Designing a minibinder for a phage gp6-like head-tail connector protein

The target is a phage gp6-like head-tail connector protein, from a family that helps join a bacteriophage's head to its tail. The site spans its N-terminal loop and helical surfaces that mix acidic and nonpolar side chains.

Target sequence: MVVTLKEAKQYLRVDSSDEDESIVQFMCTAECLILDVSRRSAEELEAYEDIVRTAELYAIAYLYEHREEANHRAMTETLKYLLFSVRKEAF

Starting binder, 90 residues: SDGAREAKKEIEKLERGIKLVKKNGEPTEYMIRSIENLELIAEILARKLSKDVIERLIDVLKRVAEAVGNYPDLRDSAERAVKIFEDALN

Predicted starting complex, target first:
């Protein structure tokens, strides 16, 4: 994970452990979405840590605020934008 | 599941980290953060994972603890994570 639970909670301004399970789930979901959107392996993404961290924190925060929504299309579209320079071109 | 994909990804990253610490004599910043984060989230993560994936995490974390033996805080953190995952199998 590029973003730790401690870092995610600092970004969300969450002080308690009451939501730790949900936040870990959002972290896992964000990591998987970034792999899918970028079309890169986790190893390849190590070269782009700053951009990946920004995208991951964005996705975690979005999921945290919109966790009960059925559709996160706006989040996915923004991730494509954030990861544009990292995304592996389909050939 | 997303938790299983993430755990498998972390196993692969830790395996690469073991090779790098053996080569360079010191853990990478990523490896340090990964060990500490896994200890912190181990109980939560264990509830999302199959026994097979938990056993693979235990194996790689034991190898991590051995590889970072010269860094007692990291070794202890990895060993505490191992204990949490082992307890989750019982």

All structures and binding effects here are predicted by computer, not measured in a laboratory. Each step applies substitutions to the best design so far, and they carry forward only if the variant is superior.

What do D2N, E10Q, R33N and L40E do together? Their predicted effect is negative. Binder N2 keeps the hydrogen bond to target T29, but Q10 loses the one to target M1. Although E40 gains backbone hydrogen bonds to target L5 and K6, binder N37 lets go of target T4 and L5, so the losses may outweigh the gains.

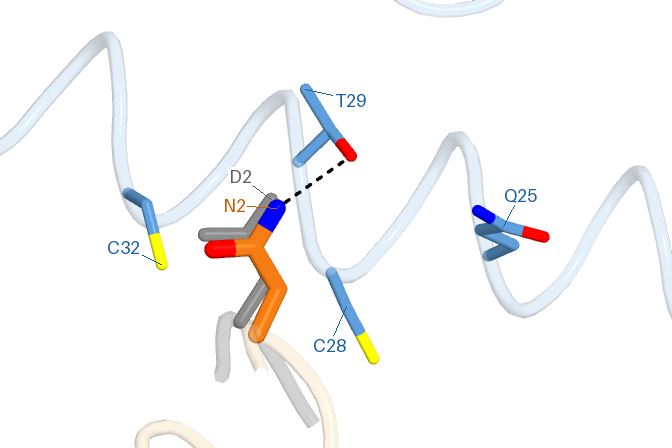
D2N beside target Q25, C28, T29 and C32, with the old side chain gray, the new one orange and target residues blue. The close-ups each come from a single predicted structure, whose polar contacts are dashed; only those that persist from model to model count as bonds in the text.

How does R16K fare? It is superior by the score and carries forward. On binder helix 1, arginine lies against target E43 and forms salt bridges with E43 and E46. Lysine keeps only the E43 bridge, so the contacts do not explain the gain.

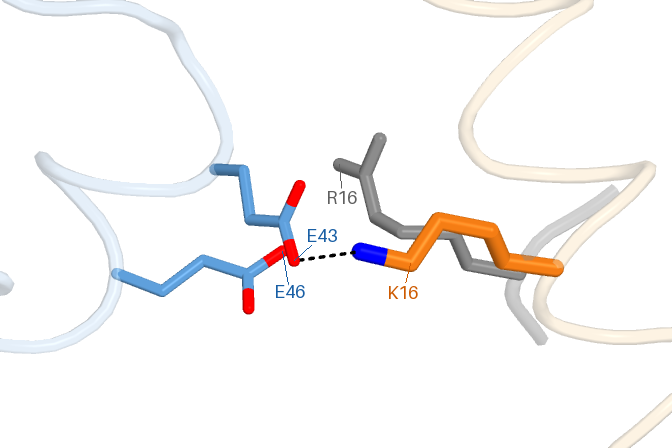
R16K with target E43 and E46.

What follows from R5M, E6D, E10M and I44V? The predicted effect is strongly negative, and the binder cannot be placed reliably. Methionine cannot replace R5's salt bridge to target D36, and valine offers less surface where I44 meets target D20, E21 and V24. Either could contribute.

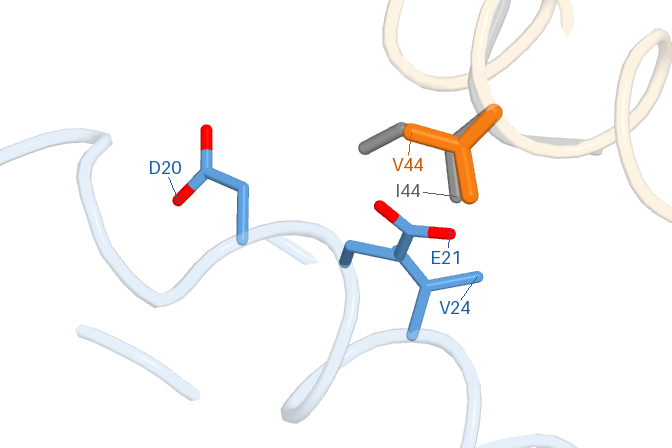
I44V overlaid on the earlier pose, with target D20, E21 and V24.

What about R5K, E6D, K13L and K16T? This variant is far inferior by the score, with no dependable binding geometry. Threonine removes the charge that pairs binder K16 with target E43. Losing two lysines near an acidic surface may hurt, though no substitution is isolated.

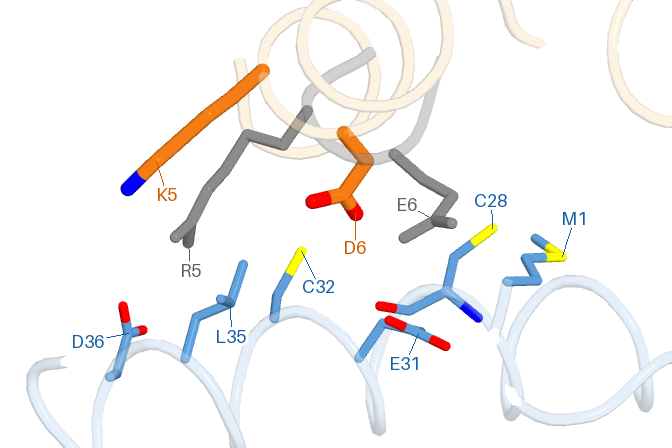
E6D and R5K overlaid on the earlier pose, near target C28, E31, C32 and D36.

How do E6Q, K9F, E10D and Y30E compare? Together they have a negative predicted effect. Q6 removes a like-charge pairing with target E31, but F9 gives up K9's salt bridge to that same residue. Binder E30 also loses tyrosine's hydrogen bond to the target M1 backbone.

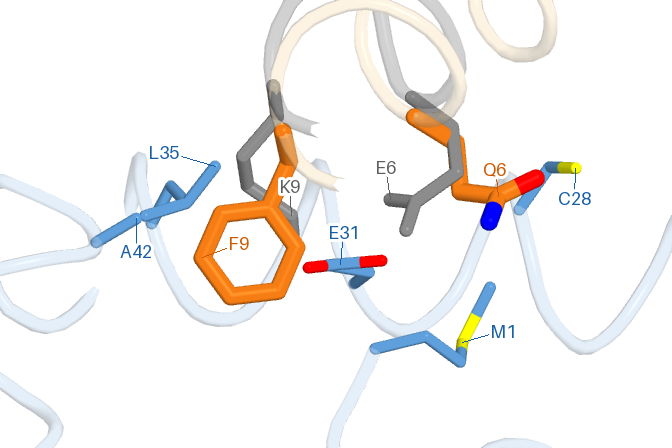
E6Q and K9F with target M1, C28, E31, L35 and A42.

What does E6A do alone? The predicted effect is about neutral, and it is not kept. Alanine still touches target C28 but leaves M1 and E31. Relief from repulsion may be offset by lost packing, and by binder E10 now sitting near target E31.

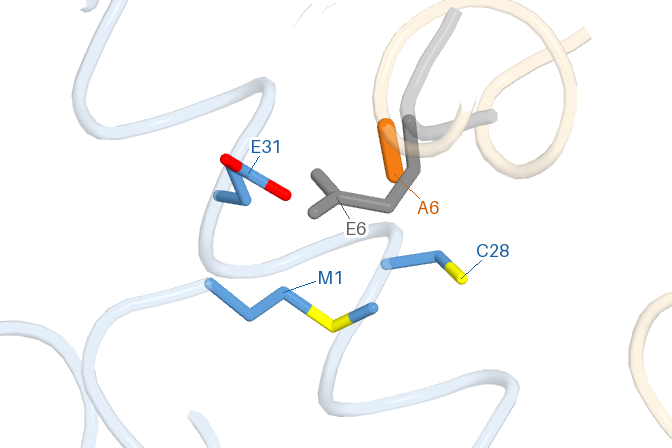
E6A with target M1, C28 and E31.

What happens with D2L, E6G, R33L and I44L? By the score the result is far inferior, and its placement is uncertain. Leucines cannot reproduce D2's hydrogen bond to target T29 or R33's polar links to target V2 and E7. Glycine may also loosen binder helix 1.

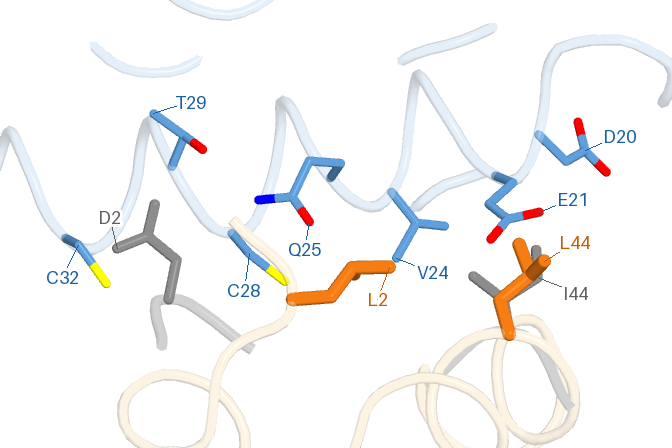
D2L and I44L overlaid on the earlier pose, near target E21, V24, C28 and T29.

Does K13T change the prediction? Yes, its predicted effect is negative. Lysine rests against target A42, whereas the shorter threonine only grazes target E46. Binder Y30 also trades its hydrogen bond to target M1 for packing against E46, so the cost may be partly indirect.

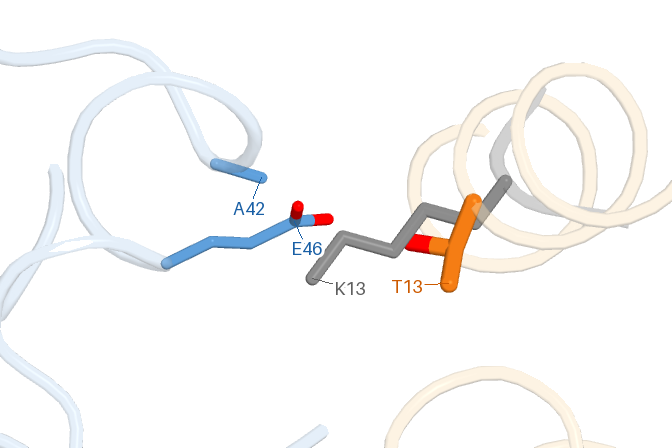
K13T with target A42 and E46.

What comes of R47L? It is far inferior by the score, leaving no trustworthy model of the complex. R47, on binder helix 2, forms a salt bridge with target E21. Leucine cannot, which suggests that this charge pair helps anchor the helix.

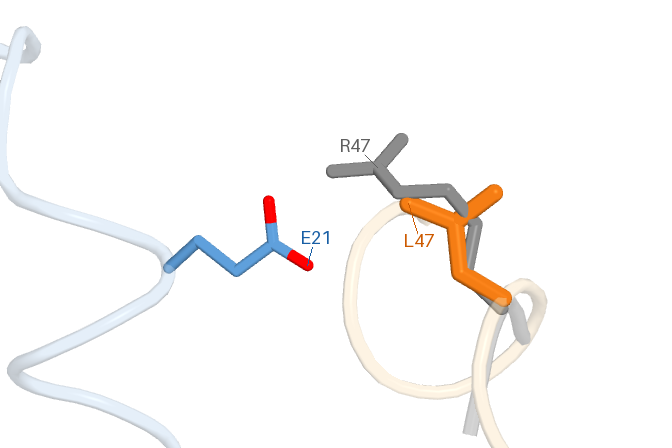
R47L overlaid on the earlier pose, with target E21.

And I44L by itself? The predicted effect is strongly negative, again without a reliable placement. Isoleucine fits against target D20, E21 and V24. Leucine is the same size but branches differently, so shape probably matters here. This substitution could account for the earlier drop in the combination containing it.

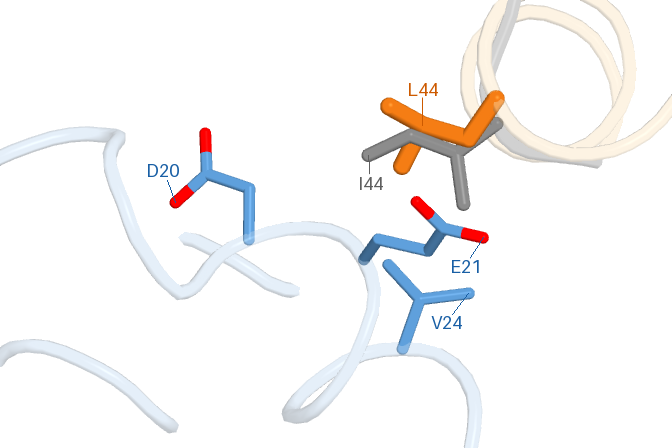
I44L with target D20, E21 and V24.

Where do E6P, K13R, R33V and K48M lead? The variant is far inferior by the score, and its position is unresolved. Proline may distort binder helix 1 where it meets target C28, while methionine cannot keep K48's hydrogen bond to target Q25. Neither is tested alone.

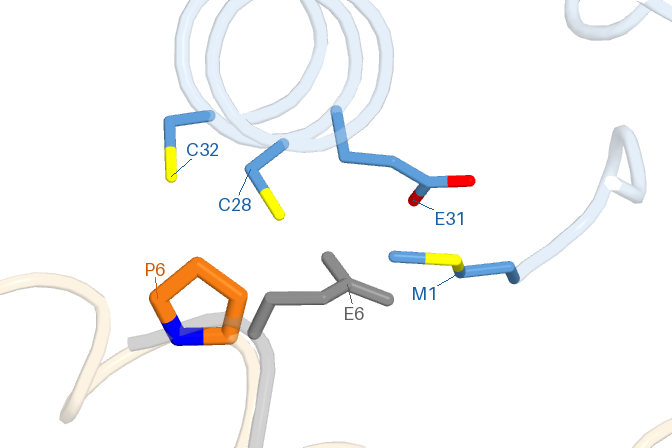
E6P overlaid on the earlier pose, with target M1, C28, E31 and C32.

What is the effect of Y30E alone? It is predicted to be strongly negative, with no settled binding geometry. The tyrosine that bonds to the target M1 backbone is gone, and a new negative charge near target E46 may be repelled. The earlier combination containing Y30E suffers less, so context seems to matter.

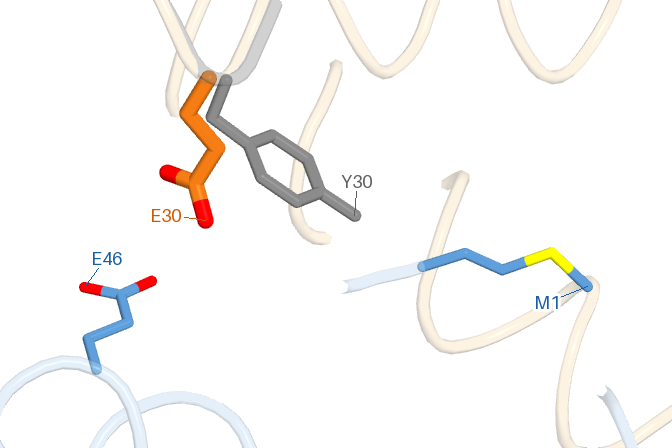
Y30E overlaid on the earlier pose, with target M1 and E46.

How do G3Y, K9S, K13T and K16R fare? Their predicted effect is positive, and all four carry forward. Where glycine hardly reaches the target, Y3 lies against target Q25 and C28 and hydrogen-bonds to Q25. S9 loses the salt bridge to target E31, R16 bridges to target E46, and binder Y30 switches to target E46 and E49. Earlier single substitutions favor lysine at both 13 and 16, so the new tyrosine contacts may compensate, but the credit cannot be assigned.

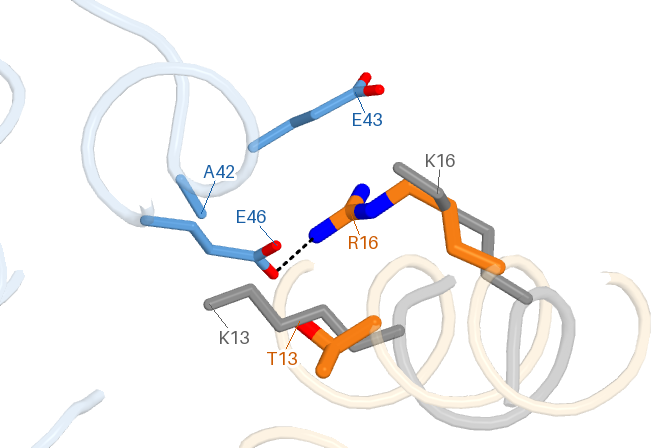
K16R and K13T with target A42, E43 and E46.

What do E6Y, E10S, R33V and I41L bring? The combination is inferior by the score. V33 still touches target V2 and T4 but loses arginine's hydrogen bond to V2 and salt bridge to target E49, while S10 drops the bond to target M1. Y6 and L41 keep their predecessors' packing partners, pointing to the polar losses as a possible cause.

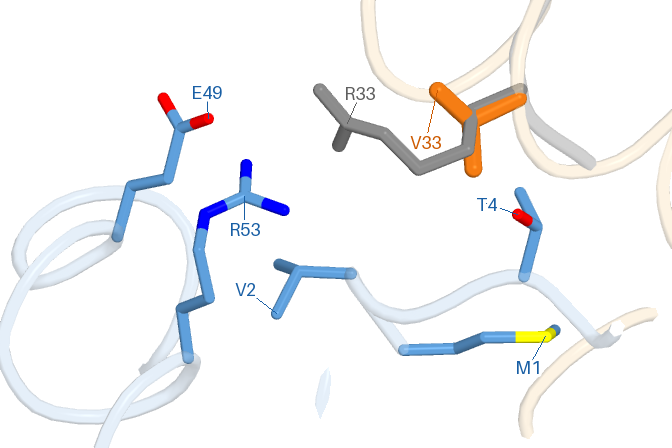
R33V with target V2, T4, E49 and R53.

What about E6S, E10M, Y30R and R33Q? This variant is superior by the score and becomes the best design so far. S6 replaces a like-charge pairing with hydrogen bonds to target E31 and the C28 backbone, and R30 forms salt bridges with target E46 and E49. M10 rests against target M1 in place of a hydrogen bond, while Q33 only brushes target V2 and T4. Better charge matching plausibly outweighs the losses.

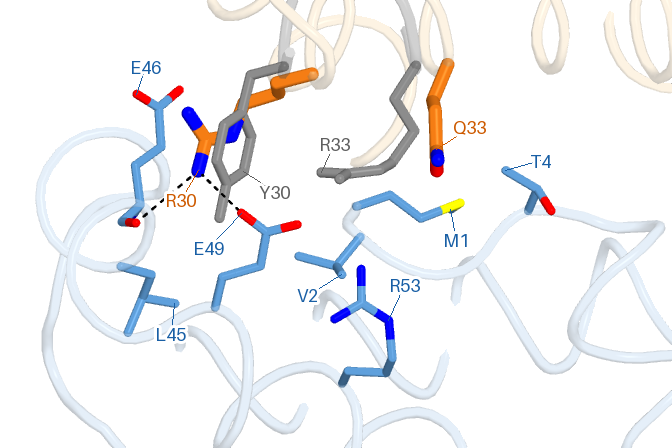
Y30R and R33Q with target V2, T4, E46 and E49.

How do D2P, R5E, S6T and R30N compare? The predicted effect is strongly negative, and the binder sits differently. E5 loses the salt bridge to target D36, P2 loses the hydrogen bond to target T29, and N30 leaves target E46 and E49 for E21 and S22. Removing both arginines may drive the shift.

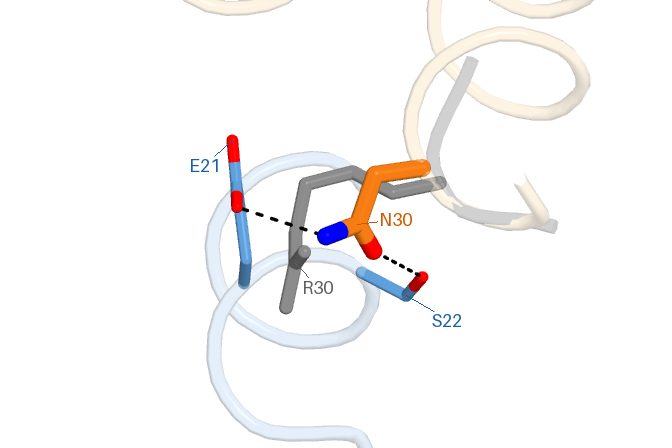
R30N with target E21 and S22, the old binder overlaid on the new pose.

The best design overall comes from the E6S, E10M, Y30R and R33Q step and also carries G3Y, K9S and K13T, with position 16 back at arginine. It is far superior to the start by the score, and its interface is predicted with confidence.

Final sequence: SDYARSAKSMIETLERGIKLVKKNGEPTERMIQSIENLELIAEILARKLSKDVIERLIDVLKRVAEAVGNYPDLRDSAERAVKIFEDALN

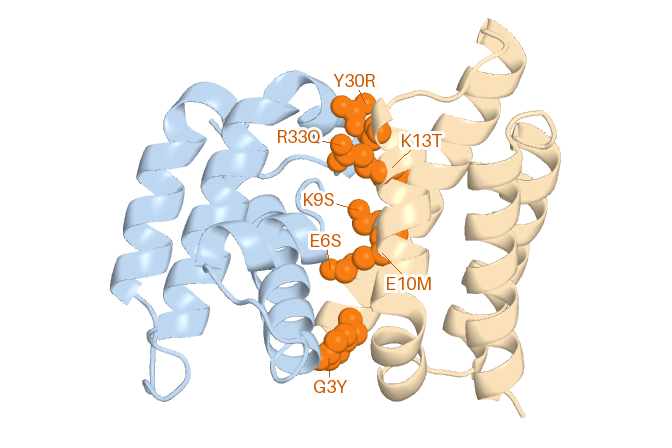
The final complex, with the target pale blue, the binder pale orange and side chains that differ from the start as orange spheres.

The predictions favor a binder that meets this target's acidic residues with positive charges: R5 at target D36, R16 and R30 around target E43, E46 and E49, and R47 and K48 at target E21. Lysine also suits position 16. On helix 2, they favor nonpolar L40, I41 and I44 over target L5 and V24. Around target C28, they favor hydrogen-bonding D2, aromatic Y3 and small, polar S6, although these preferences, like several others, rest on combined substitutions. The clearest predicted penalties come from single substitutions: avoid glutamate at binder position 30, leucine in place of I44, and loss of the charged side chain at 47.